Changing a nanobody against an HrcA DNA-binding domain

The binder covers a largely helical surface where hydrophobic side chains lie among charged ones. It belongs to a Vulcanisaeta protein annotated as containing the winged helix-turn-helix DNA-binding domain of the repressor HrcA. Nothing here rests on measured binding; every structure and effect is predicted.

Target sequence: MESSYDSRIRSIMQALHSLAAIDRERAIKLEDLARIVGMGVDDVKNVINKLKTLGYVNVTNDSVHLTSTAIIKLSSIYC

Starting nanobody: EVKLVESGGGLVQPGGSLRLSCAASGSIIDFLTMGWYRQTPGKQRDLVADINIIGETNYGDSVKGRFTISRDNTKNTVYLQMNSLKPEDTAVYYCYGDDFFLGEYWGQGTQVTVSS

This is the structural model for those sequences.
Amino acid sequence: MESSYDSRIRSIMQALHSLAAIDRERAIKLEDLARIVGMGVDDVKNVINKLKTLGYVNVTNDSVHLTSTAIIKLSSIYC
Amino acid sequence: EVKLVESGGGLVQPGGSLRLSCAASGSIIDFLTMGWYRQTPGKQRDLVADINIIGETNYGDSVKGRFTISRDNTKNTVYLQMNSLKPEDTAVYYCYGDDFFLGEYWGQGTQVTVSS
Repeated sequence: MESSYDSRIRSIMQALHSLAAIDRERAIKLEDLARIVGMGVDDVKNVINKLKTLGYVNVTNDSVHLTSTAIIKLSSIYC
Repeated sequence: EVKLVESGGGLVQPGGSLRLSCAASGSIIDFLTMGWYRQTPGKQRDLVADINIIGETNYGDSVKGRFTISRDNTKNTVYLQMNSLKPEDTAVYYCYGDDFFLGEYWGQGTQVTVSS
């Protein structure tokens, strides 16, 4: 069983990927993302801010989507 | 294919230090989590330490305060600094990586022996 913090990051990234949140038009509101993954909004914001700093997501108007870099890196074995 | 390659194991005296390294080779992927488990003969693998892609760490109780895990995401490399080593740290140390979609990858293991 993975630790709870790994589960949070995996759930967030998998949700964004499954919902095709790959650009601004498909971005998911942070409140909706929190509901989808079963986390508090502040916890999601904390994780998202760190992922933004690492270049995995973009945040605009309280919505989030994956960067092109994240899509490529997370799916690189299929390329 | 992806392979995890450990280095830095060996023989050291009690109170000494070692630094383990583990690098992914074969392809370019980012692991959500990388870390180290250790195993002594006849026992299950125990968590030593892991670190996720956002820098959060988790340590086994017996190594907390003595070992430090770090990672370099640009190189897909994880490091374990082991200080104040004790004979009970003697084990085979396995690197692991947990990919977003493909599950867990494991290294072949490196022997660490702490003996006077």

Numbering runs sequentially along each chain and follows no antibody scheme. Each variant is made from the best design so far and compared with it.

Q: In the binder's CDR2, Asn52 touches target Tyr5 and Ile9, Ile54 lies against Ile9, Lys50, Leu51 and Leu54, and Thr57 grazes Tyr5. Would N52K, I54W and T57F together hurt the predicted grip?

A: Yes, they are predicted to weaken binding, and the starting design stays. No reliable pose emerges. Three larger side chains may crowd this loop, though none can be singled out.

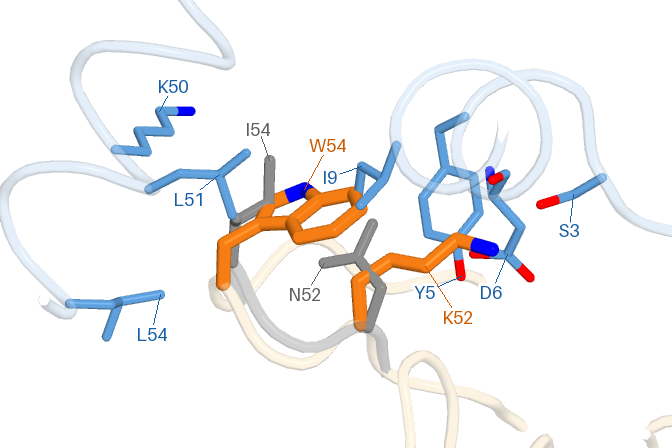
I54W and N52K laid onto the earlier pose near target Tyr5, Ile9 and Leu54, with old side chains gray, new ones orange and target residues blue. Only one of the repeated predictions is pictured each time, with dashes for its possible hydrogen bonds; the description keeps to bonds found in a majority of the models.

Q: Identify the predicted impact of N52L, I53F and L102V. Besides Asn52, these replace Ile53, which rests on target Tyr56, and CDR3's Leu102, which meets target Ile77.

A: Predicted binding strength decreases, so the changes are dropped. The binder's placement is uncertain, leaving no contacts to explain the loss.

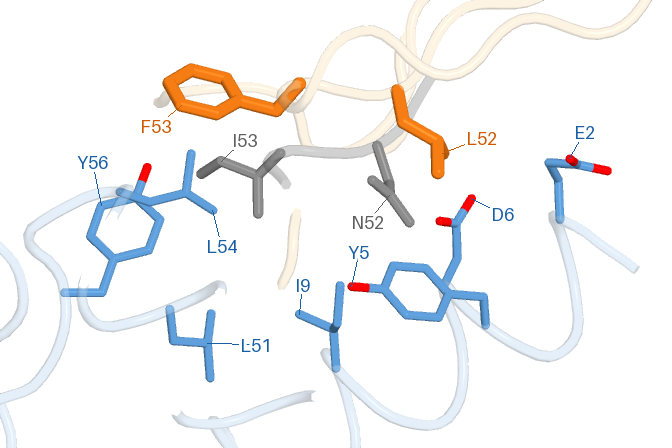
N52L and I53F near target Tyr5, Ile9 and Tyr56.

Q: Would N52M alone, replacing the amide beside target Tyr5 and Ile9, be expected to mature affinity?

A: No, predicted affinity erodes, and Asn52 stays. The pose is again doubtful. With lysine, leucine and methionine all appearing in losing variants, this site may prefer a short polar side chain.

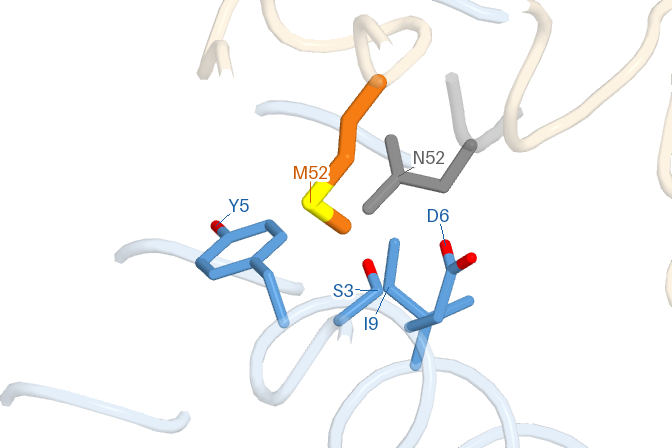
N52M near target Tyr5, Asp6 and Ile9.

Q: Evaluate I28L, T33S and L102S: better, worse or equivalent in prediction? In CDR1, Ile28 has no lasting contact and Thr33 hydrogen-bonds to target Asp6, while CDR3's Leu102 touches target Ile77.

A: A better predicted binder, and all three changes carry forward. The new residues only brush target Lys73, Asp6 and Arg10, respectively. Elsewhere, Asn52 gains contact with target Asp6, Ile53 takes over target Leu54 from Ile54, and Phe100 trades side-chain contact with Arg10 for target Tyr56. The benefit may come from this resettling.

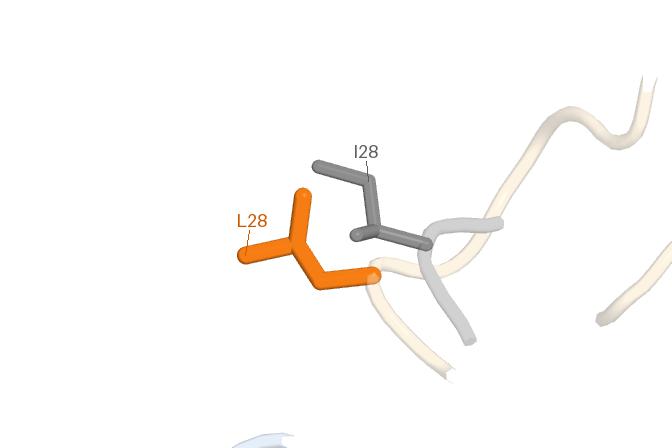
I28L, with no target residue near enough to draw.

Q: Binder Ile29 and Asp98 graze target Lys73 and Arg10, respectively. Phe100 nestles among target Ile9, Met13, Tyr56 and Leu74, with backbone hydrogen bonds to Arg10 and Gln14. Would I29V, D98N and F100K hurt the predicted grip?

A: Yes, modelled binding weakens greatly, and the variant is discarded. It has no dependable pose. A charge in Phe100's hydrophobic site is a plausible cause, but is not tested alone.

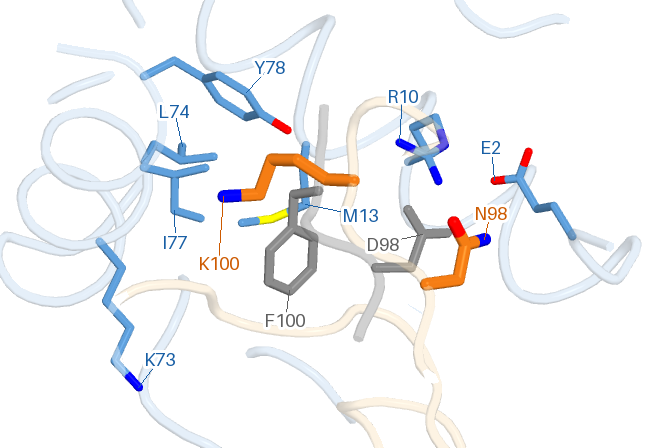
F100K and D98N near target Arg10, Met13 and Leu74.

Q: Identify the predicted impact of D30W, D99V and F100E. Binder Asp30 hydrogen-bonds to target Tyr56 and forms a salt bridge with Lys73, Asp99 bonds to Arg10 through the backbone, and Phe100 occupies its hydrophobic site.

A: Predicted binding strength falls sharply, so none is kept. No convincing pose forms. Losing both a salt bridge and an aromatic anchor could account for this.

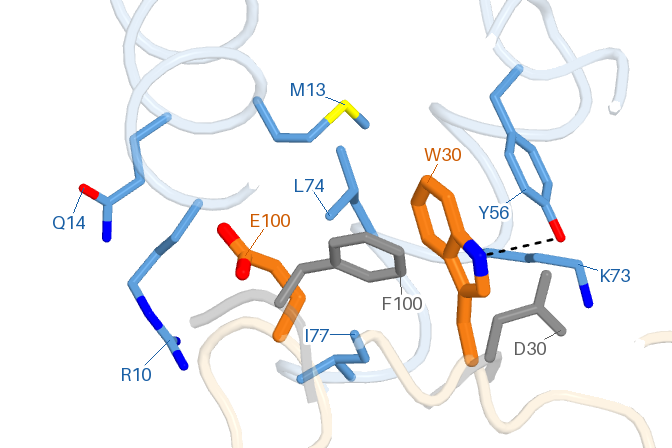
D30W and F100E near target Met13, Tyr56, Lys73 and Leu74.

Q: Binder Ile29, Ser33 and Ser102 lightly touch target Lys73, Asp6 and Arg10, respectively. Would I29F, S33T and S102R be expected to mature affinity?

A: No, predicted affinity erodes badly, and the set is dropped. Without a trustworthy pose the cause is unclear, though an arginine beside target Arg10 might be repelled.

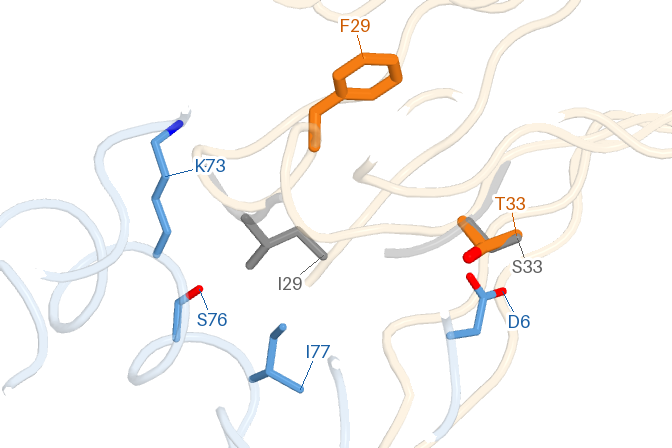
I29F and S33T laid onto the earlier pose near target Asp6 and Lys73.

Q: Evaluate the prediction for I29S alone, at the CDR1 residue that skims target Lys73.

A: A worse predicted binder, so Ile29 stays. The pose is unsettled, and so faint a contact does not explain the loss.

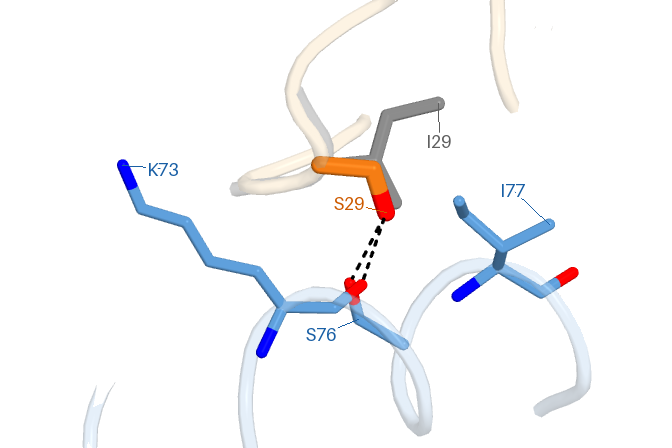
I29S near target Lys73, Ser76 and Ile77.

Q: Would I29S combined with F31L and F101G hurt the predicted grip? Ile29 skims target Lys73, Phe31 has no stable contact, and CDR3's Phe101 lies against target Gln14, His17 and Leu74.

A: No, it is predicted to improve, and all three carry forward. Ser29 and Leu31 make no lasting contact, while Gly101 forms a backbone hydrogen bond with target Arg10. The pose shifts: Ser33 bonds to target Asp6, Tyr37 reaches Met1, and binder Glu56 moves away from Asp6's like charge. Since I29S loses alone, the gain presumably needs one or both of its partners.

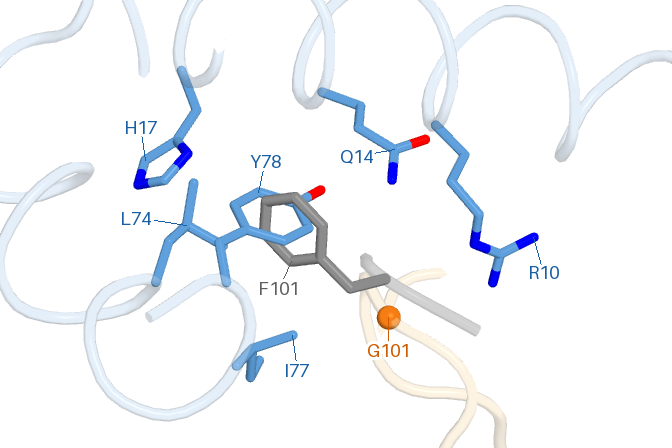
F101G near target Arg10, Gln14, His17 and Leu74.

Q: CDR3's Asp98 now sits close to target Asp6. Identify the predicted impact of D98S.

A: Predicted binding strength increases greatly, and this becomes the best design so far. Ser98 only grazes target Arg10, so the gain probably comes from relieving repulsion between two negative charges.

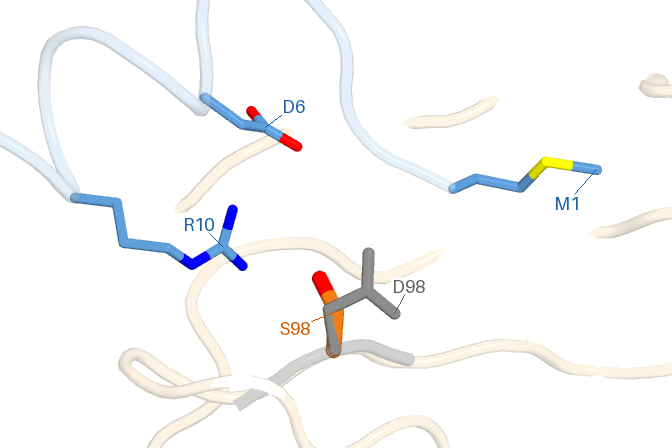
D98S near target Met1, Asp6 and Arg10.

Q: Binder Ile54 fits among target Ile9, Val47, Lys50 and Leu51. Would I54N be expected to mature affinity?

A: No, predicted affinity drops steeply, and Ile54 stays. No reliable pose remains. An amide probably pays to shed water in this greasy hollow without finding hydrogen-bond partners.

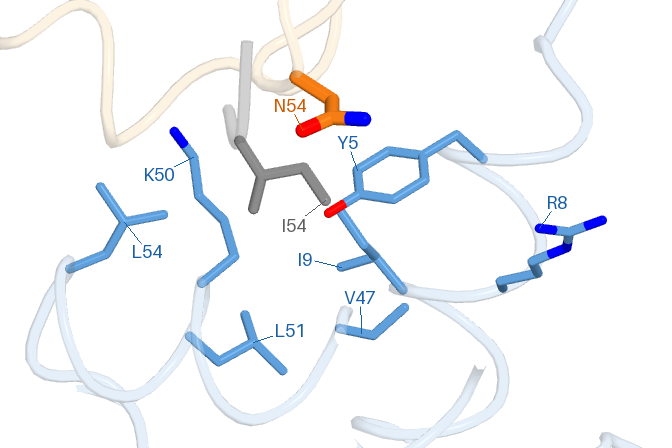
I54N near target Ile9, Val47, Lys50 and Leu51.

Q: Evaluate the prediction for L32E, where CDR1's leucine rests against target Asp6, Ile9 and Arg10.

A: A much worse predicted binder, so Leu32 stays. Glu32 still touches Ile9 but brings a negative charge near Asp6. Asn52 loses its hydrogen bond to Asp6, and Phe100 its backbone bond to Arg10. Repulsion from Asp6 again seems likely.

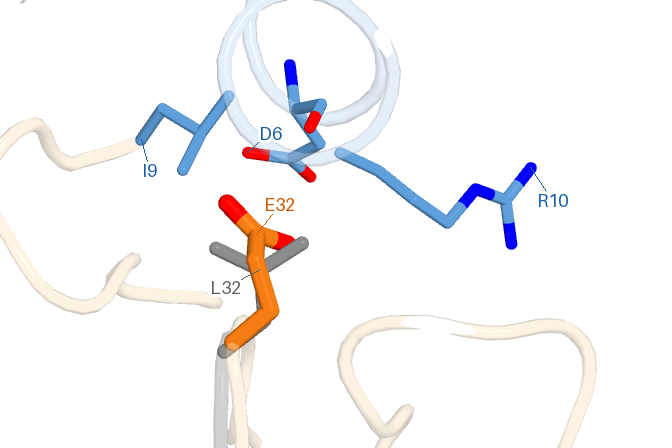
L32E near target Asp6, Ile9 and Arg10.

Q: Binder Glu56 touches target Tyr5 and forms a salt bridge with Arg8. Phe100 contacts target Met13, Tyr56 and Leu74, and both it and Gly101 bond to Arg10 through the backbone. Would E56D, F100R and G101A hurt the predicted grip?

A: Yes, modelled binding weakens severely, and the changes are dropped. The pose is uncertain. Another charge at position 100 is suspect, though a shortened acid or a stiffer loop could contribute.

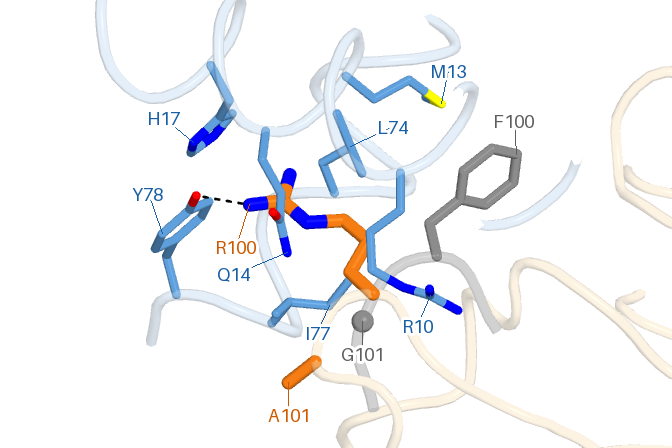
F100R and G101A near target Arg10, Met13 and Leu74.

Q: Identify the predicted impact of E104Q, at a CDR3 residue that just reaches target Met1.

A: Predicted binding strength is essentially unaffected, and Glu104 is retained. Gln104 makes no lasting contact, suggesting that this peripheral charge matters little.

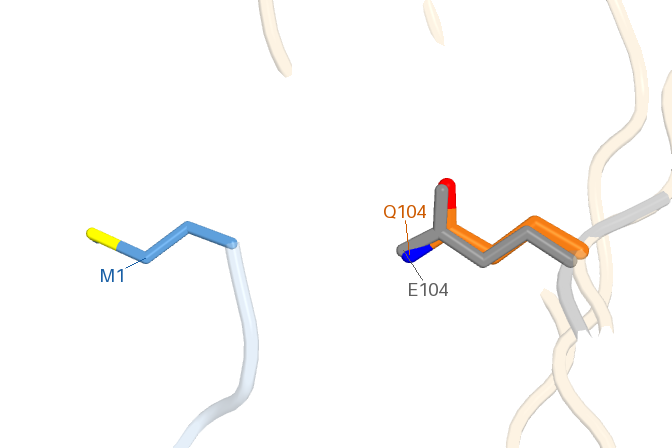
E104Q near target Met1.

Q: Would G101L, replacing the glycine whose backbone bonds to target Arg10, be expected to mature affinity?

A: No, predicted affinity erodes sharply, so Gly101 stays. Leu101 gains contact with target Gln14, Ile77 and Tyr78, and its neighbours form new hydrogen bonds. However, its own bond to Arg10 disappears, and in CDR2, Ile53 leaves target Leu54 and Asn58 leaves Tyr5. A side chain here may push the binder out of its preferred seat.

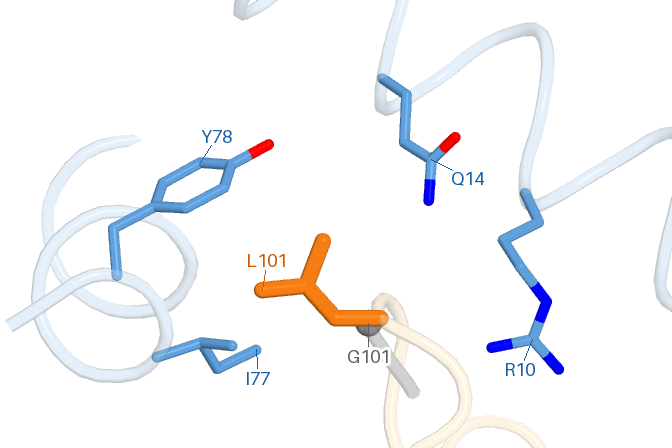
G101L near target Arg10, Gln14, Ile77 and Tyr78.

Q: Evaluate the prediction for S33D, N52G and I53H. Binder Ser33 and Asn52 both hydrogen-bond to target Asp6, while Ile53 covers target Leu54 and Tyr56.

A: A far worse predicted binder, which is discarded. It has no credible pose. Replacing both of these partners of Asp6, one with an acid, is a likely cause, though His53 may share the blame.

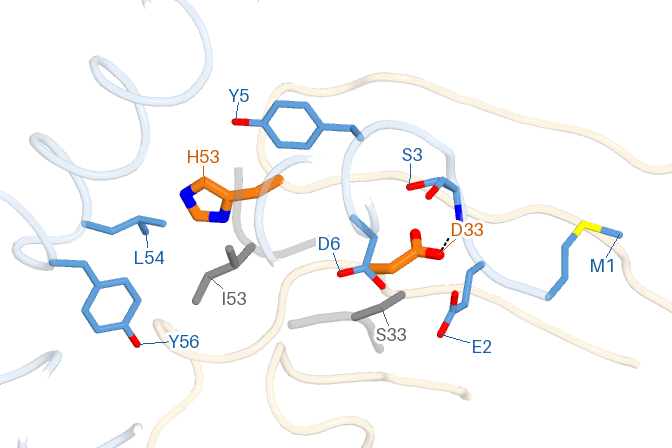
I53H and S33D near target Asp6, Leu54 and Tyr56.

Q: Binder Tyr96 grazes target Met1, Phe100 contacts target Met13, Tyr56 and Leu74, and Gly101 bonds to Arg10. Would Y96G, F100Y and G101R hurt the predicted grip?

A: Yes, predicted binding weakens greatly, and none is kept. Gly96 still grazes Met1, and Tyr100 exchanges target Tyr56 for Ile77. Arg101 reaches Ile77 and Tyr78 but lacks the bond to Arg10, and Asn58 leaves Tyr5. The resemblance to G101L points toward position 101 without proving it responsible.

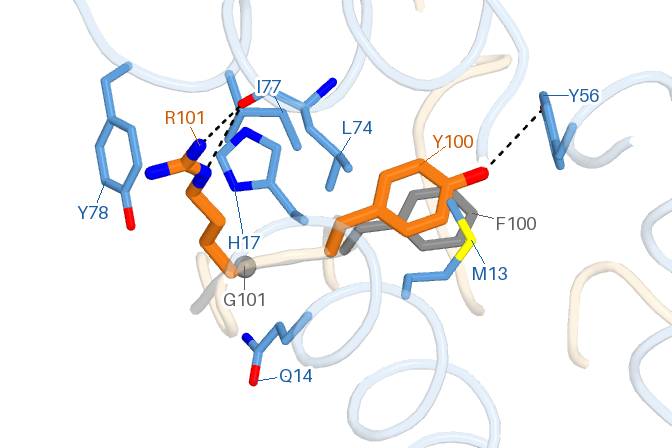
F100Y and G101R near target Met13, Tyr56, Ile77 and Tyr78.

Q: Identify the predicted impact of L28V, where CDR1's leucine brushes target Lys73 and Ser76.

A: Predicted binding strength is about the same, and Leu28 stays. Val28 has no persistent contact, so those light touches probably contribute little.

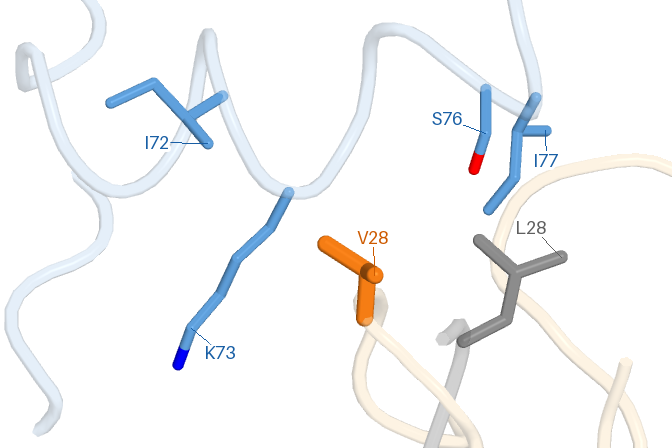
L28V near target Lys73 and Ser76.

The best design overall carries I28L, I29S, F31L, T33S, D98S, F101G and L102S. It is predicted to bind far better than the start, with moderate confidence in the modelled interface.

Final sequence: EVKLVESGGGLVQPGGSLRLSCAASGSLSDLLSMGWYRQTPGKQRDLVADINIIGETNYGDSVKGRFTISRDNTKNTVYLQMNSLKPEDTAVYYCYGSDFGSGEYWGQGTQVTVSS

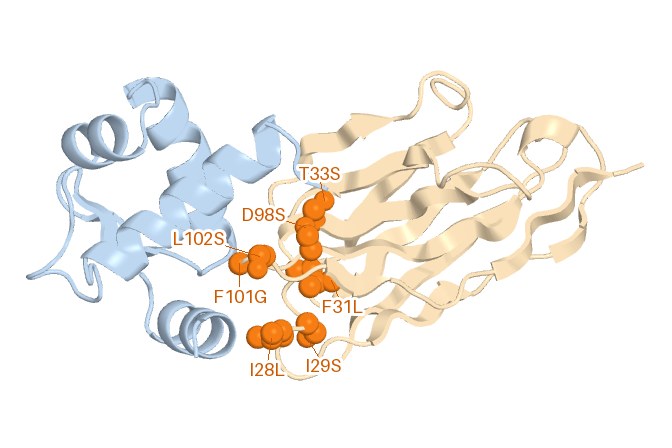
The final complex, with the target pale blue, the binder pale orange and side chains that differ from the start as orange spheres.

The predictions favor hydrophobic binder residues on the target's nonpolar patches: Leu32 and Ile54 around Ile9, Ile53 on Leu54 and Tyr56, and Phe100 against Met13, Tyr56 and Leu74. Target Asp6 suits small, neutral hydrogen-bond partners, as in Ser33 and Asn52, and target Arg10 is held by the backbone of binder residues 99 to 101, with glycine favored at 101. Binder Asp30 and Glu56 supply acids for target Lys73 and Arg8. Those salt bridges, Ile53 and Phe100 are changed only in combinations, so their individual worth is less certain.

Above all, the predictions favor avoiding acids near target Asp6, at binder positions 32 and 98. They also count against a polar residue at 54, a long side chain at 52, bulk at 101 and probably charge at 100.